# Reading a Helical Surface on a Shigella OspC Effector

The target is an OspC family protein from Shigella, one of the effectors that the bacterium delivers into host cells through its type III secretion system. The sequence used here may be a single domain of it. The binder is a helical miniprotein of 74 residues.

Target sequence: NNKVTDKKMAHQALAYSLGNKKADIALYLLSKFNFTKQDVAEMEKMKNNRYCNLYDVEYLLSEDGANYKVLEYFINNGLVDVNKRFQKANSGDTMLDNAMKSKDSKTIDFLLKNGAVSGKRFGR

Starting binder sequence: MSESSSERSREILEEIRRIVQRPKERGGDAETIRRAIPFLLSIAFSVDFSEEQSIFVAEQLEIMIELFEKALSQ

Every structure and every outcome below was computed, not measured, so each statement about binding is a prediction.

The target site is formed mainly by two helical stretches and the loop between them. It offers nonpolar side chains (M9, A10, A13, I25, F33), two tyrosines (Y16, Y28) and charged residues, among them K22 and D24. In the starting design, binder helix 2 placed I37 against target M9 and L41 against A13 and Y16. The loop that follows set F45 among Y16, S17, N20, K22 and I25, and paired D48 with K22. Binder helix 3 ran along the rest of the site, with V57 and A58 on I25, E62 on Y28, K32 and F33, and I65 on M9, A10 and F33.

## R34M + I65M

The first design carried two substitutions in the binder, R34M on helix 2 and I65M on helix 3. The pair was disfavored by the calculation. In the starting design R34 only grazed target M9, while I65 was packed against M9, A10 and F33. With both methionines, no reliable binding pose was predicted. Methionine is nonpolar but more flexible than isoleucine, which may have suited this contact less well, though the pair cannot be separated.

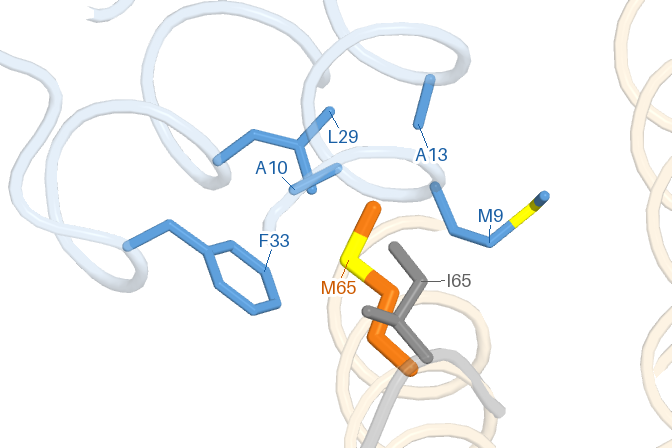
Close-up of I65M laid onto the starting design's pose, with the old side chain in gray, the new one in orange and target residues including M9, A10 and F33 in blue. These views use one predicted model apiece and draw its polar contacts as dashes; the text counts only contacts that most of the models share.

## L41M + I65A

This design combined L41M on helix 2 with I65A on helix 3, and it too was disfavored by the calculation against the starting design. L41 had rested on target A13 and Y16, and I65 on M9, A10 and F33. The model gave no trustworthy pose for the variant. Alanine is much smaller than isoleucine, so lost nonpolar contact is a plausible cause, but L41M may have contributed.

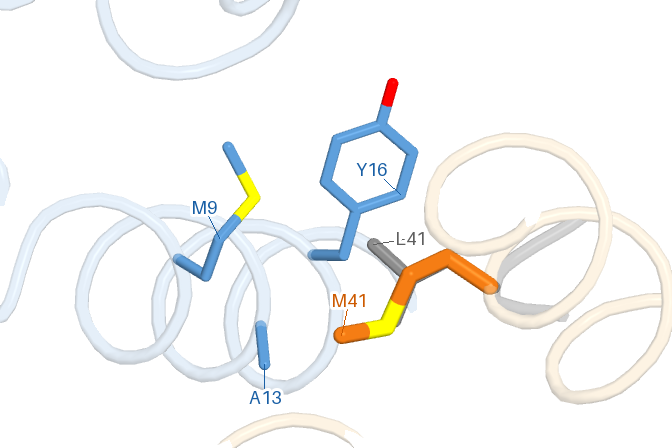
Close-up of L41M laid onto the starting design's pose, with target residues M9, A13 and Y16.

## F45N + E59D

Here F45N, in the loop between helices 2 and 3, was joined by E59D on helix 3. The calculation disfavored the combination. F45 had been surrounded by target Y16, S17, N20, K22 and I25, and E59 had lain against Y28. Neither contact could be placed with confidence afterwards. Asparagine is smaller and polar, a likely poor replacement for a phenylalanine ring, although the share owed to E59D is unknown.

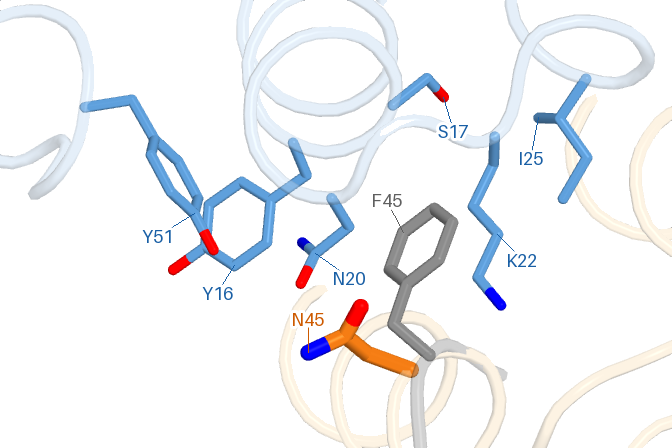
Close-up of F45N laid onto the starting design's pose, with target residues including Y16, N20, K22 and I25.

## E51S

A single substitution, E51S, changed the start of binder helix 3. It was strongly favored by the calculation and became the best design so far. E51 had sat close to target D24, one negative charge facing another. S51 instead formed a hydrogen bond with D24. The likely reason is that serine removed the repulsion and supplied a polar group that an acid can accept as a neighbor. E51S was carried into every later design.

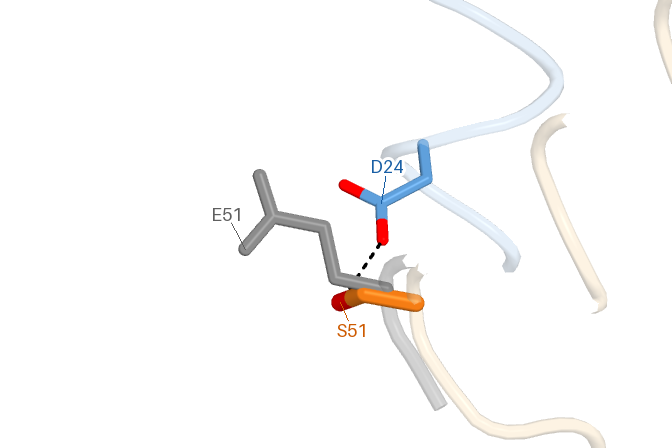
Close-up of E51S beside target residue D24.

## L41I + F45D

Built on E51S, this design added L41I on helix 2 and F45D in the loop. The pair was strongly disfavored by the calculation. In the best design so far, L41 touched target Q12, A13 and Y16, and F45 kept its five neighbors, Y16, S17, N20, K22 and I25. The variant yielded no dependable pose. Aspartate puts a charge where a nonpolar ring had been, which probably cost much of the packing, but this design alone does not separate the two changes.

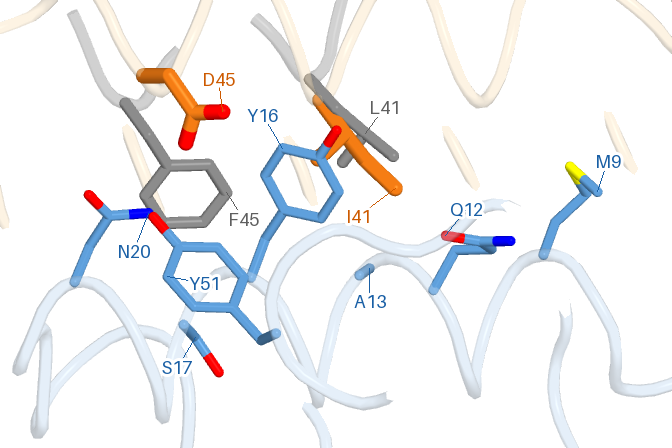
Close-up of F45D and L41I laid onto the earlier design's pose, with target residues including Q12, A13, Y16 and N20.

## L61V

L61V shortened a side chain on helix 3, and was disfavored by the calculation. L61 had made only slight contact with target I25; V61 made equally slight contact with A13 and L29. Elsewhere, the backbone of binder V47 gained a hydrogen bond to K22, while L41 lost its contact with Q12. These small changes do not clearly explain the result.

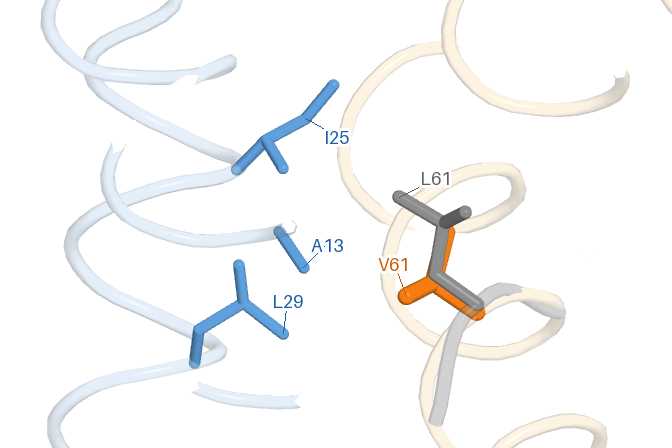
Close-up of L61V near target residues A13, I25 and L29.

## D48L + L72V

This design paired D48L in the loop with L72V near the end of helix 3. It was strongly disfavored by the calculation. D48 had formed a salt bridge with target K22, whereas L72 had no steady contact with the target. No pose could be trusted after the change. Leucine cannot pair with a lysine's charge, so the lost salt bridge is the likelier cause, though L72V was not tested separately.

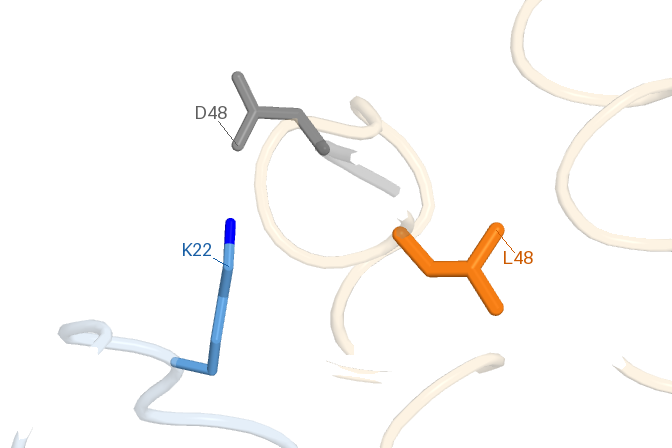
Close-up of D48L laid onto the earlier design's pose, with target residue K22.

## I37V + D48N

I37V on helix 2 and D48N in the loop were tried together, and the calculation strongly disfavored them. V37 still packed against target M9, as I37 had. N48, however, made only slight contact with K22 in place of the salt bridge, and the whole binder shifted on the target. Asparagine is close to aspartate in size but has no charge, which suggests that the charge itself mattered here.

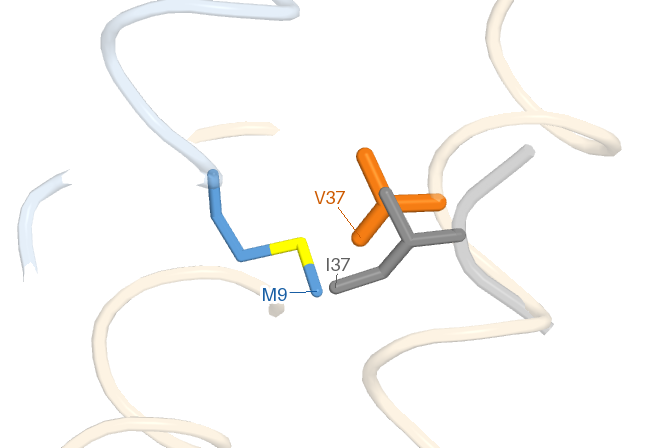
Close-up of I37V against target residue M9.

## F45H

F45H, made alone, replaced the loop phenylalanine with another ring. It was strongly disfavored by the calculation. The packing of F45 on target Y16, S17, N20, K22 and I25 was not recovered in any pose the model could support. Histidine is aromatic but smaller and more polar, so an aromatic ring by itself appears not to be enough at this position.

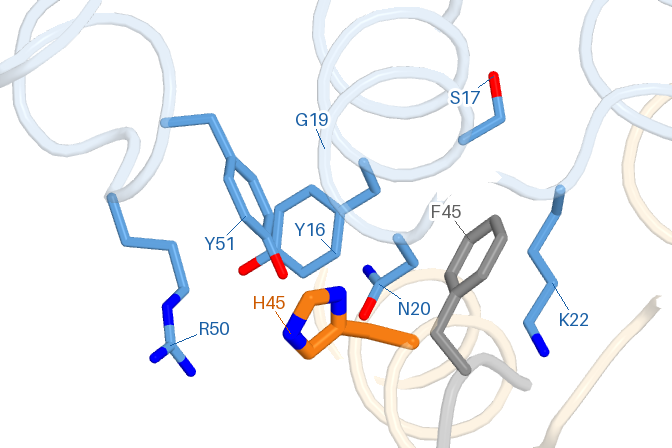
Close-up of F45H laid onto the earlier design's pose, with target residues including Y16, S17, N20 and K22.

## F45L

F45L tested the same binder position with a nonpolar side chain that has no ring. This substitution was also strongly disfavored by the calculation, and again the predicted pose was not reliable. Leucine keeps the greasy character of phenylalanine but lacks its flat aromatic surface. Together with F45H, this suggests that the site calls for a side chain both nonpolar and aromatic.

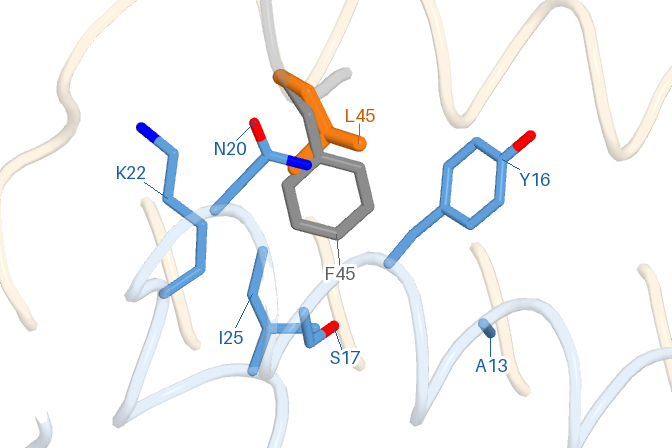
Close-up of F45L with target residues including Y16, S17, N20 and I25.

## L41I

L41I, seen earlier beside F45D, was now made alone on helix 2. It was disfavored by the calculation, though less severely than that pair. I41 touched the same target residues as L41 had: Q12, A13 and Y16. The contacts therefore do not explain the loss. Isoleucine has the same size as leucine but branches closer to the backbone, and a poorer fit is possible.

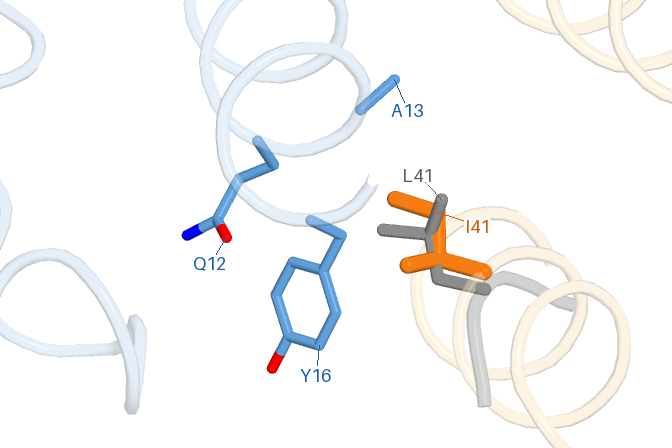
Close-up of L41I against target residues Q12, A13 and Y16.

## S51G + I65R

Two helix 3 positions changed here, S51G and I65R. The design was strongly disfavored by the calculation. S51 had held a hydrogen bond to target D24, and I65 had packed on M9, A10 and F33; neither was confidently placed afterwards. Glycine has no side chain to bond with D24, and arginine brings a charge to a nonpolar contact. Either could have done harm, and the design does not tell them apart.

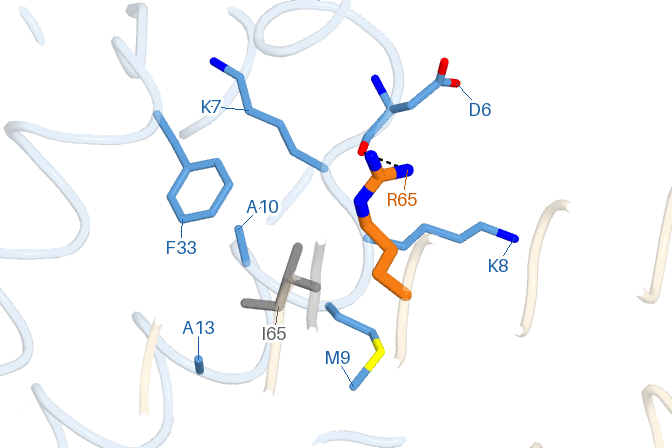
Close-up of I65R with target residues including K7, M9, A10 and F33.

## D48Y

D48Y placed a large aromatic side chain in the loop, as a single substitution. It was strongly disfavored by the calculation. The salt bridge between D48 and target K22 was gone, and no convincing pose took its place. Tyrosine is polar at its tip but carries no negative charge, in line with the view that K22 needs an acid opposite it.

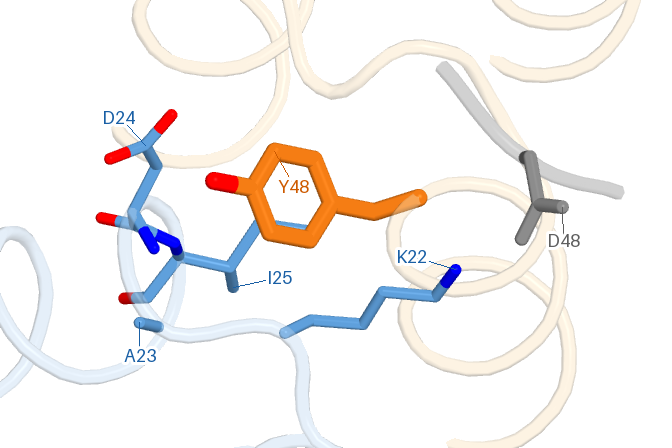
Close-up of D48Y laid onto the earlier design's pose, with target residues including K22 and D24.

## F68Y

F68Y altered one residue toward the end of helix 3. It was strongly favored by the calculation and became the best design so far, joining E51S. F68 had packed on target M9. Y68 kept that contact and added a hydrogen bond to D6. Nearby, binder E66 came to rest on F33 and L72 on D6. Tyrosine retains the aromatic ring and adds a hydroxyl, which probably let it serve both neighbors.

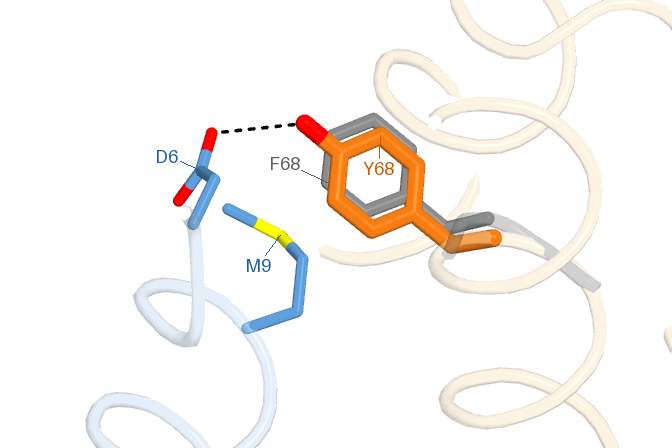
Close-up of F68Y with target residues D6 and M9.

## R34Q + E69Q

R34Q on helix 2 and E69Q on helix 3 were added to E51S and F68Y. The calculation was neutral, neither favoring nor disfavoring the pair, and the best design so far was retained. Q34 made slight contact with target M9, where R34 had no steady partner. E69 had only brushed D6, K7, A10 and F33; Q69 packed on T5 and hydrogen-bonded to the backbone of D6. Those gains brought no predicted benefit overall, for reasons the contacts leave open.

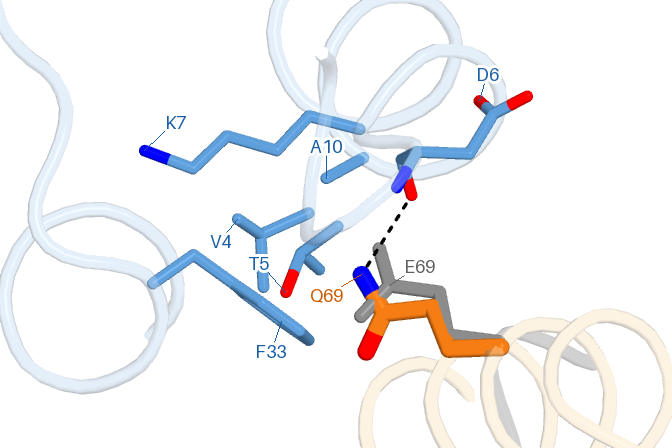
Close-up of E69Q with target residues including T5, D6 and K7.

## P38F + E69Q

This design kept R34 and joined E69Q to P38F on helix 2. It was favored by the calculation, and both substitutions were retained. P38 had no steady contact with the target, whereas F38 packed on M9 and Q12. Q69 again bonded to the backbone of D6. The added nonpolar surface of phenylalanine is a plausible source of the gain, but P38F was never tested without E69Q.

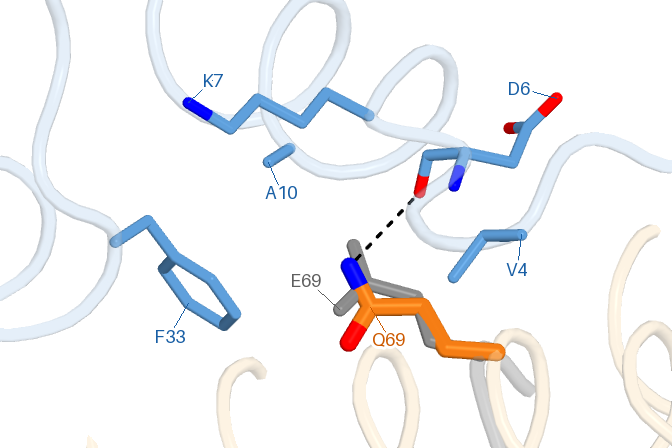
Close-up of E69Q with target residues including D6, K7 and F33.

## The best design overall

The design with P38F, E51S, F68Y and E69Q was the best overall, strongly favored by the calculation over the starting design and with a confidently predicted interface.

Final binder sequence: MSESSSERSREILEEIRRIVQRPKERGGDAETIRRAIFFLLSIAFSVDFSSEQSIFVAEQLEIMIELYQKALSQ

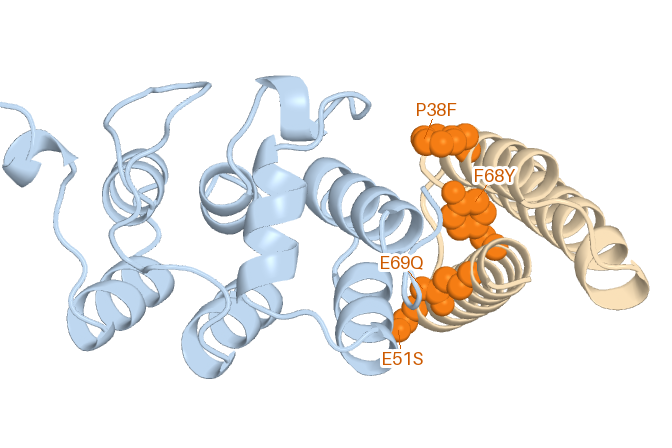
The whole final complex, with the target in pale blue, the binder in pale orange and the side chains that differ from the start as orange spheres.

## What this target wants from a binder

The predictions favor a nonpolar aromatic side chain at binder position 45, among target Y16, S17, N20, K22 and I25. Histidine and leucine each failed there alone, and asparagine and aspartate failed in pairs.

They favor an acid at position 48, opposite target K22. Tyrosine alone was disfavored, as were leucine and asparagine in combinations.

Near target D24, position 51 is best kept free of negative charge. Serine is the supported choice; glycine was seen only beside I65R.

At position 68, tyrosine is favored for touching M9 while bonding to D6. Leucine is preferred at 41 over isoleucine, and at 61 over valine, though the contacts explain neither preference well. Isoleucine at 65 suits the nonpolar patch of M9, A10 and F33, but its replacements were always tested with a second change.

Phenylalanine at 38 and glutamine at 69 are favored as a pair, with their separate shares unresolved. Overall, the predictions advise against like charges near D24, loss of the acid facing K22, and small or polar replacements for F45.